# Fitting a nanobody to a loop and strands on an RHS repeat protein

This site on an RHS repeat protein from Pseudomonadota posed a problem of mixed chemistry. A loop carrying a tyrosine lay beside strands where greasy side chains mingled with charges of both signs. A binder had to cover the nonpolar patches while finding partners for the polar groups it buried.

The target, possibly one domain of the protein: MDDKYSYDDYYLSYSGARLPLNMVNRLTAEDIHNRNTFFGVNRDEDGRIVLIHKRVYGAIELSHSYSYDAAGRLAGAEIIGADEDGRRLEFGSDGSIISDEEFEPDG

The starting nanobody: QVQLQESGGGLVQPGGSLRLSCAASGSISSSSDVGWYRQPPGKQREWVATILSDGTTSYADSVKGRFAISRDNAKNTVYLQMNDLKPEDTAVYYCNAALRLRESWGQGTQVTVSS

The predicted pose of the binder on its target:
Amino acid sequence: MDDKYSYDDYYLSYSGARLPLNMVNRLTAEDIHNRNTFFGVNRDEDGRIVLIHKRVYGAIELSHSYSYDAAGRLAGAEIIGADEDGRRLEFGSDGSIISDEEFEPDG
Amino acid sequence: QVQLQESGGGLVQPGGSLRLSCAASGSISSSSDVGWYRQPPGKQREWVATILSDGTTSYADSVKGRFAISRDNAKNTVYLQMNDLKPEDTAVYYCNAALRLRESWGQGTQVTVSS
């Protein structure tokens, strides 16, 4: 499928050991024209990150998808790497990981 | 499968330098981003620096200008050069591929900055 993604924001890198990732060094759409690597981010209507793509030479090398509960707390995360290794996380209301399983995304 | 092992910590006086190493037991793939993190006594683990697979680096504000992250793919090793060390840099330091599907934290390496 020849998909062309549109992102709300672009970033050079990220920080933090917790999810959702803290994106750093914001880029403009013009900045990405001459870059091999950048992070594209989409947000929900409340401004919370729902998608992060690490783009490398046009390919998606890493994907994070996030879901939130009614109180706006992180409830789930799905992480898919370049080798099609998937990891699905669920979070309790206190922020603890209550499920952490590997899967093979869409084979 | 990649496992990461930290080394190079020690006791150093304020203003001193140390170089930490993060050795991988498998190949670091071209998609591997590696981060350094630290856990000060009695505090939560915090981010220090990241190096992306293409060599792009980023740093926490508290260490900018003093710390430098680098990688040597031939040796499967990521380094953290720490200069002008301060007592507040005292912590156990960990490396991790934070974006990787197979999260693992090693035992860490202790850095103590004390007069």

All structures and outcomes here are model predictions, and none has been tested experimentally. Numbering runs sequentially along each chain, without an antibody scheme. Each candidate was made from the running best and compared with it.

## L99->G

In the binder's CDR3, L99 rested against the target's Y14, F39 and L62. With L99->G, recognition of the target was predicted to improve. The glycine backbone hydrogen-bonded to Y14 and H64, so removing the side chain probably let the main chain approach these polar partners. This became the running best.

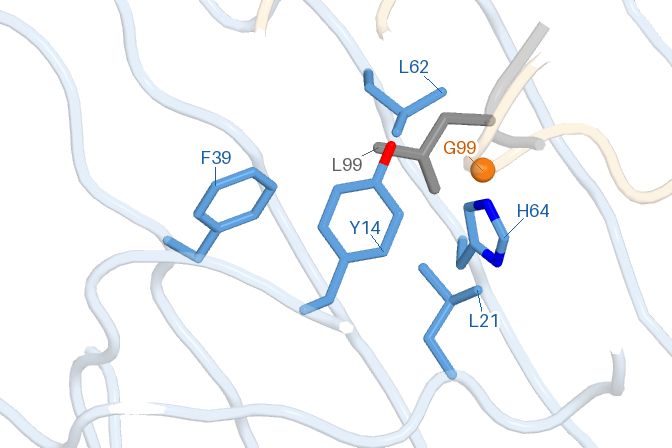
L99->G near target Y14, F39, L62 and H64, with the old side chain gray, the new one orange and target residues blue. Only one of the repeated predictions is pictured each time, with dashes for its possible hydrogen bonds; the discussion ignores those that don't recur across predictions.

## S58->N and R100->G

S58 in CDR2 hydrogen-bonded to target S13. R100 in CDR3 formed a salt bridge with target D85 and a backbone hydrogen bond to R87. Judged against the running best, the pair conferred diminished predicted binding. The nanobody shifted, N58 only grazed the target's loop, and G100 held no steady contact. Hydrogen bonds from binder T50, D54 and G99 also disappeared. Neither substitution could be blamed alone, and both were dropped.

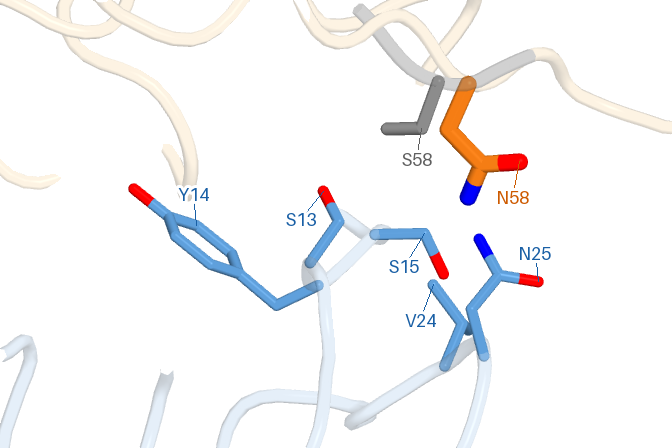
S58->N beside target S13, Y14 and S15.

## D33->E and G99->R

D33 in CDR1 formed a salt bridge with target K54 and lay against Y14, hydrogen-bonding to it. G99 bonded to Y14 and H64 through its backbone. Predicted affinity for this candidate went down sharply, and no reliable binding arrangement emerged. A longer acid might have misplaced the charge, or arginine might have crowded the backbone's approach. Neither was kept.

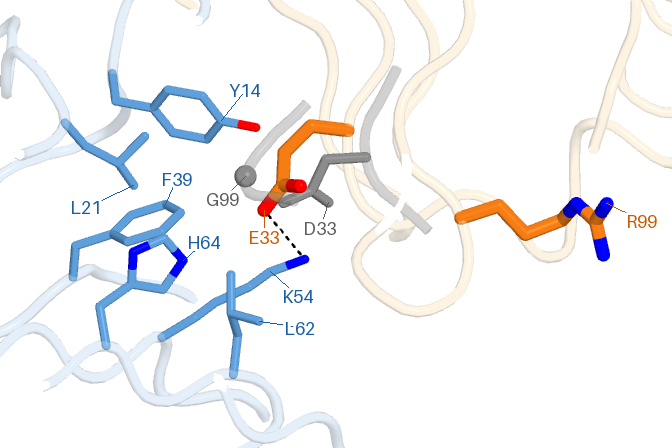
D33->E and G99->R among target Y14, F39, K54 and H64.

## D33->Y and R100->E

These substitutions replaced the binder's partners for target K54 and D85. Expected affinity relative to the running best fell steeply, leaving the complex uncertain. Tyrosine could not supply a salt bridge, and glutamate would face another acid, so either might have caused the loss. The pair was discarded.

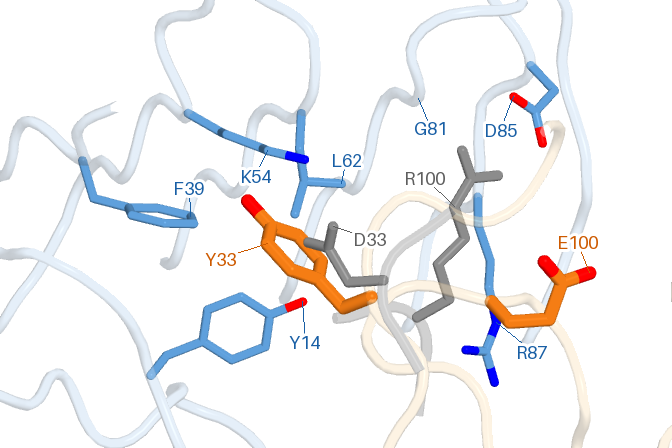
D33->Y and R100->E laid onto the earlier pose, near target Y14, K54, D85 and R87.

## S58->N

Here S58, the hydrogen-bond partner of target S13, changed alone. Recognition was predicted to continue essentially unaltered. N58 kept that bond and added one to the backbone of Y14, but binder T50, D54 and A98 lost hydrogen bonds. Gains and losses apparently cancelled, and the running best stood.

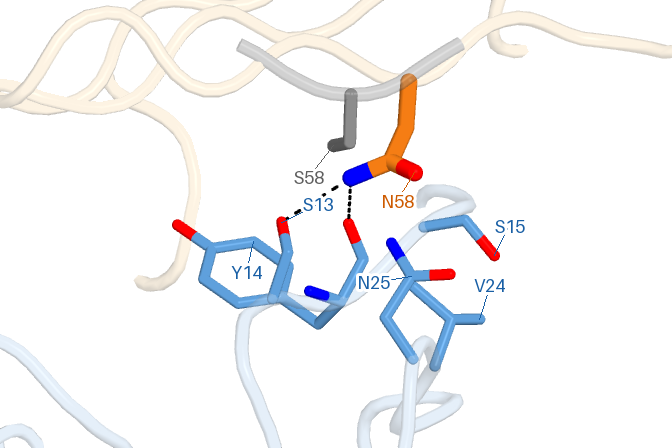
S58->N alongside target S13, Y14 and S15.

## L52->S and R100->N

L52 in CDR2 leaned on target F39, while R100 engaged D85 and R87. Together, the substitutions conferred greatly diminished binding in the model, with no dependable placement of the nanobody. Serine may have left the aromatic ring uncovered, but asparagine also removed a charge, and the effects could not be separated. Both were rejected.

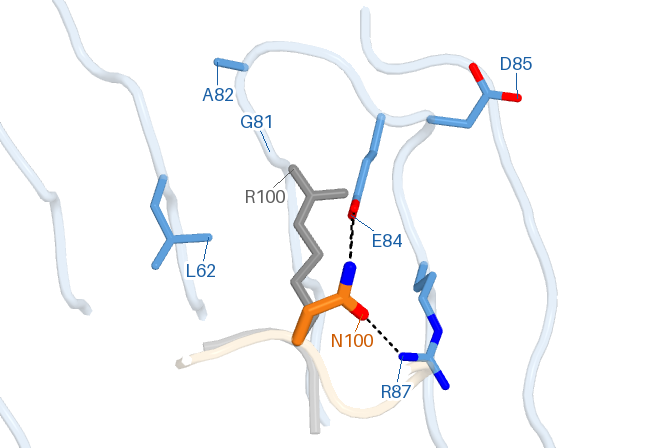
R100->N near target D85 and R87.

## D33->M

This candidate changed only D33, the partner of target Y14 and K54. Predicted affinity dropped far below the running best, and the binding arrangement became uncertain. Methionine offered nonpolar surface but no carboxylate, suggesting that the polar bonds mattered more than covering the tyrosine. Aspartate stayed.

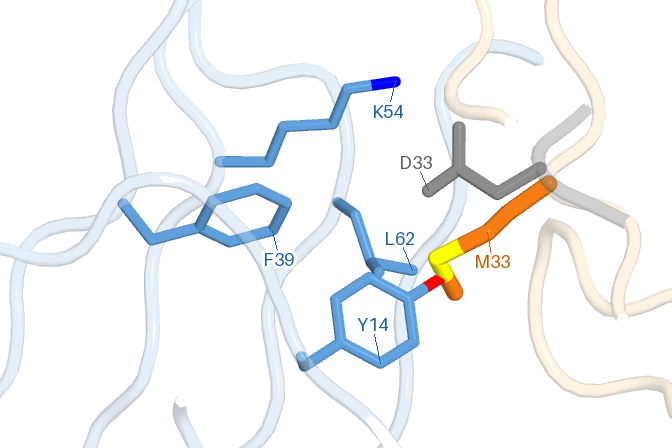
D33->M superimposed on the earlier pose, beside target Y14 and K54.

## T50->Y and L52->K

In CDR2, T50 hydrogen-bonded to the backbone of target Y14, and L52 touched F39. Computed affinity fell heavily, and no convincing complex formed. Tyrosine may have been too bulky, or lysine unwelcome beside a phenyl ring and the like-charged K54. Neither went forward.

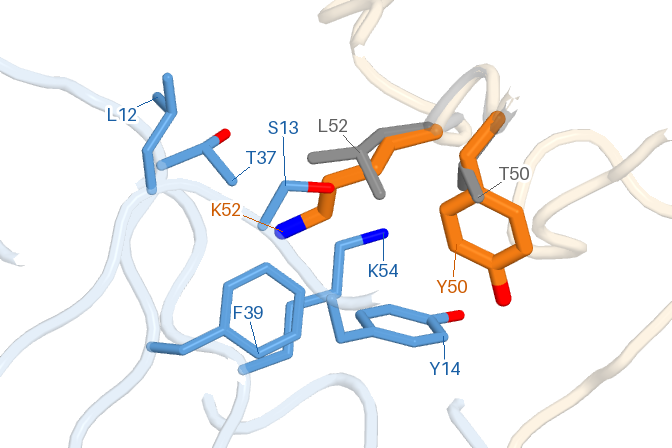
T50->Y and L52->K laid onto the earlier pose, near target Y14, F39 and K54.

## D33->S and R102->I

D33 held target Y14 and K54, whereas R102 in CDR3 by now only brushed R87. With both replaced, recognition was predicted to deteriorate severely, and the nanobody's position was unresolved. Losing the K54 salt bridge seemed the likelier cause, though this candidate did not isolate it. Both were dropped.

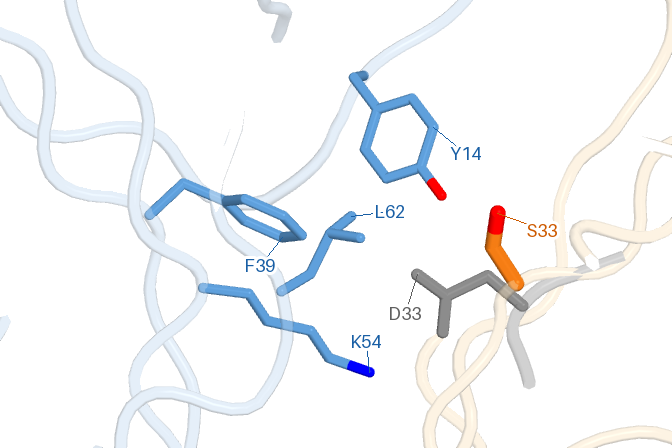
D33->S placed on the earlier pose, beside target Y14 and K54.

## D33->W

Tryptophan took the place of the acid facing target Y14 and K54. Against the running best, it conferred much weaker predicted binding, without a trustworthy pose. Any stacking a large ring could offer apparently failed to replace the charge pair. It was discarded.

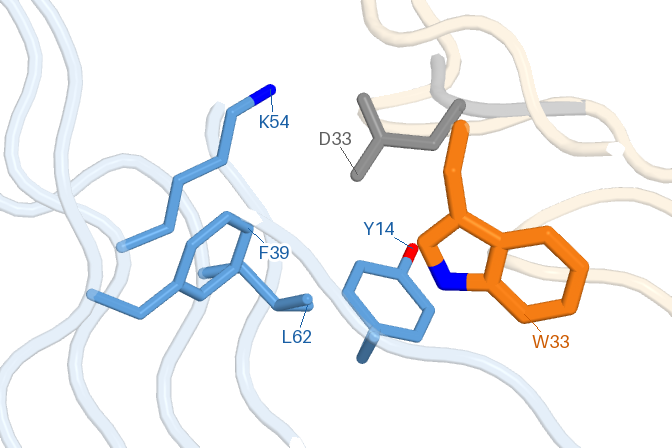
D33->W overlaid on the earlier pose, near target Y14, F39 and K54.

## D33->Q

Glutamine put a neutral amide where D33 had bonded to target Y14 and K54. Predicted affinity went down sharply, with no settled complex, and D33 remained. Hydrogen-bonding ability alone seemed insufficient. Every replacement tried here, singly or in a pair, had changed the charge, the length or both, consistent with a need for a short acid.

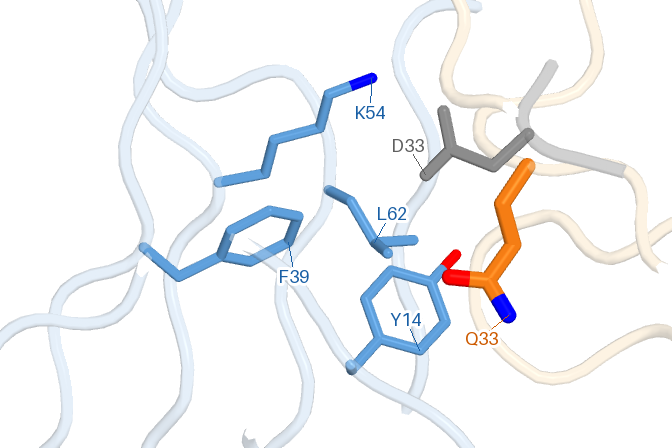
D33->Q laid onto the earlier pose, beside target Y14 and K54.

## R100->K

R100 paired with target D85 and bonded to R87 through its backbone. For the lysine candidate, modelled affinity stayed about level. K100 preserved the salt bridge, although the backbone bond went and binder L101 lost touch with target L19. Lysine seemed an adequate stand-in, but the running best was unchanged.

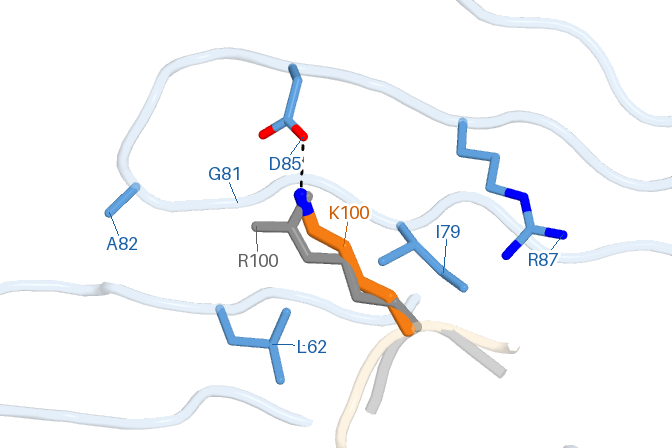
R100->K near target D85 and R87.

## T56->I and R100->G

T56 in CDR2 sat against target L12, and R100 still engaged D85 and R87. With both substitutions, recognition was predicted to improve. I56 offered L12 a more hydrophobic neighbor. G100 gave up the salt bridge but kept the backbone bond to R87. Binder L101 settled against I79, D85 and G86, while losing L19 and its own backbone bond to R87.

Better nonpolar contact may explain the gain. Glycine at 100 had also appeared in a losing pair, so it could not be credited alone. This candidate became the running best.

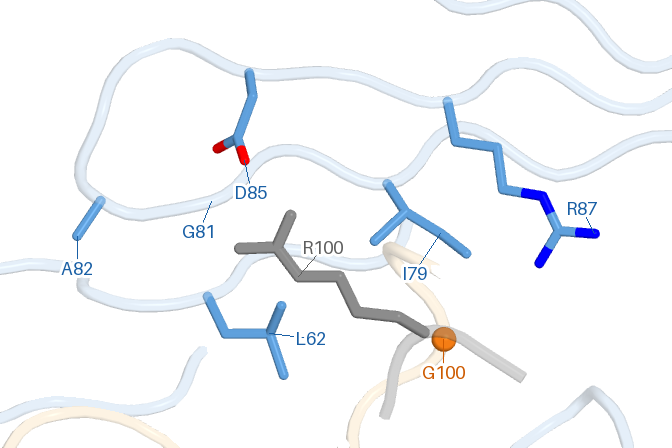
R100->G among target I79, D85 and R87.

## L52->E and L101->S

L52 now touched target Y14 and F39, while L101 in CDR3 nestled among L62, I79, I80, G81, D85 and G86. Judged against the running best, this pair conferred far poorer predicted binding, and no clear complex emerged. Both substitutions put polar groups against largely nonpolar patches, so either could have been responsible. The leucines stayed.

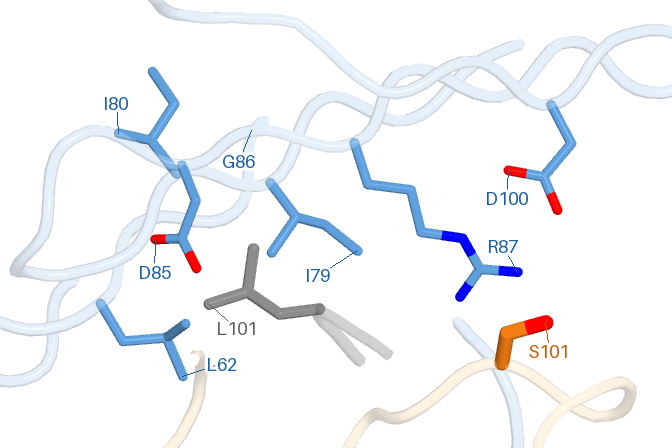
L101->S laid onto the earlier pose, near target L62, I79, I80 and G86.

## D54->S

D54 in CDR2 hydrogen-bonded to target T37. Predicted affinity for the serine candidate went up, making it the running best. S54 simply rested against T37, so the contacts did not explain the gain. Possibly a neutral side chain cost less to pull out of water.

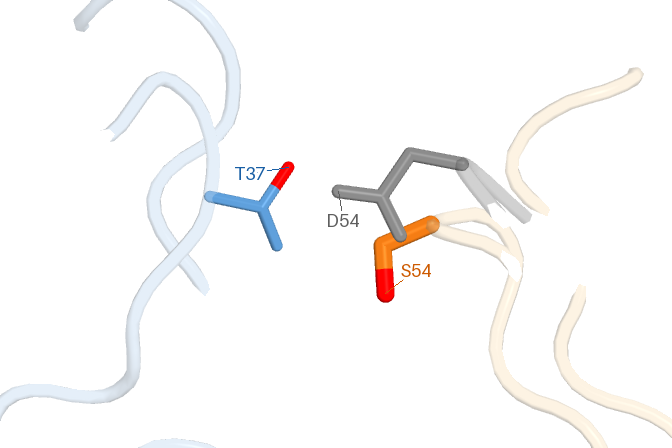
D54->S beside target T37.

## S53->L

S53 in CDR2 hydrogen-bonded to target K54. With leucine there, expected affinity fell a long way. L53 only skimmed E61, and binder D33 stopped resting against Y14. A bulky hydrocarbon probably suited this charged spot poorly and disturbed its neighbors. Serine was retained.

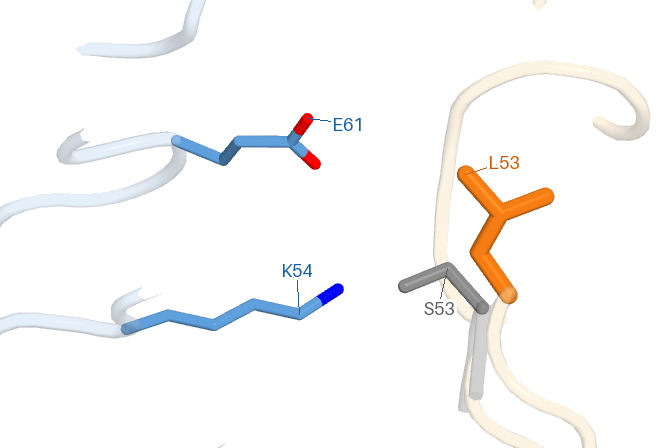
S53->L near target K54 and E61.

## T50->L and S58->N

By this point, the binder's T50 made only glancing contact with target Y14 and G16, as did S58 with Y14 and S15. With both replaced, recognition was predicted to improve. L50 lay against Y14, while N58 hydrogen-bonded to S13 and the Y14 backbone and touched S15. The pair seemed to tighten a loose grip on the loop. S58->N alone had been neutral, but in an earlier design, so the credit could not be divided. Both were kept.

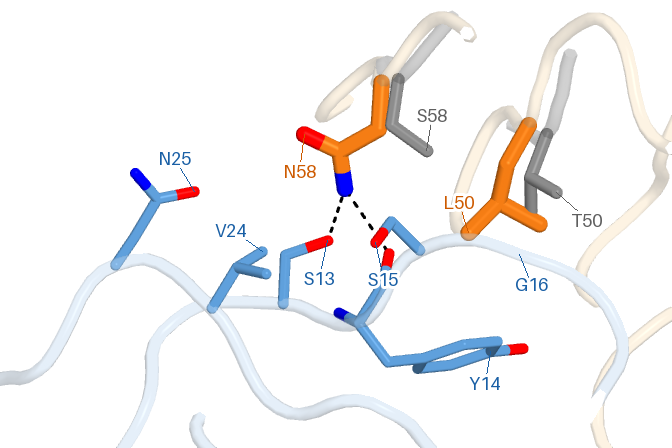
T50->L and S58->N along target S13, Y14, S15 and G16.

## What this target wants from a binder

The best design overall carried T50->L, D54->S, T56->I, S58->N, L99->G and R100->G. It was predicted to bind far better than the start, with a confidently modelled interface.

Its sequence: QVQLQESGGGLVQPGGSLRLSCAASGSISSSSDVGWYRQPPGKQREWVALILSSGITNYADSVKGRFAISRDNAKNTVYLQMNDLKPEDTAVYYCNAAGGLRESWGQGTQVTVSS

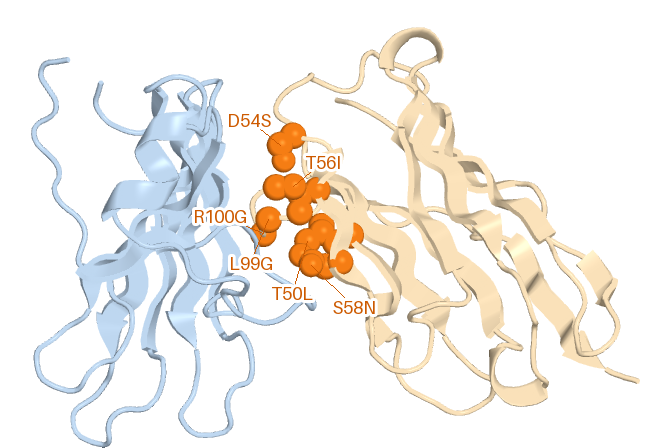
The final complex, with the target pale blue, the binder pale orange and side chains that differ from the start as orange spheres.

The predictions favored a binder built around target Y14 and K54. The clearest preferences were aspartate at binder position 33, engaging both, and a small hydrogen-bonding residue at 53 for K54. Glycine at 99 allowed backbone bonds to Y14 and H64, and serine was preferred to aspartate at 54, beside T37.

Support for the other positions came from paired substitutions and modelled contacts. It favored aliphatic side chains at 50 and 52 over Y14 and F39, at 56 against L12, and at 101 against I79 and I80. Asparagine at 58 matched the loop's polar groups, and framework W47 covered S15 and G16. Position 100 could do without its charge in the final setting, where binder R102 and E103 paired with target D85 and R87.

The predictions argued against replacing D33 or putting a bulky hydrophobe at 53 and, less directly, against polar or charged side chains at 52 and 101.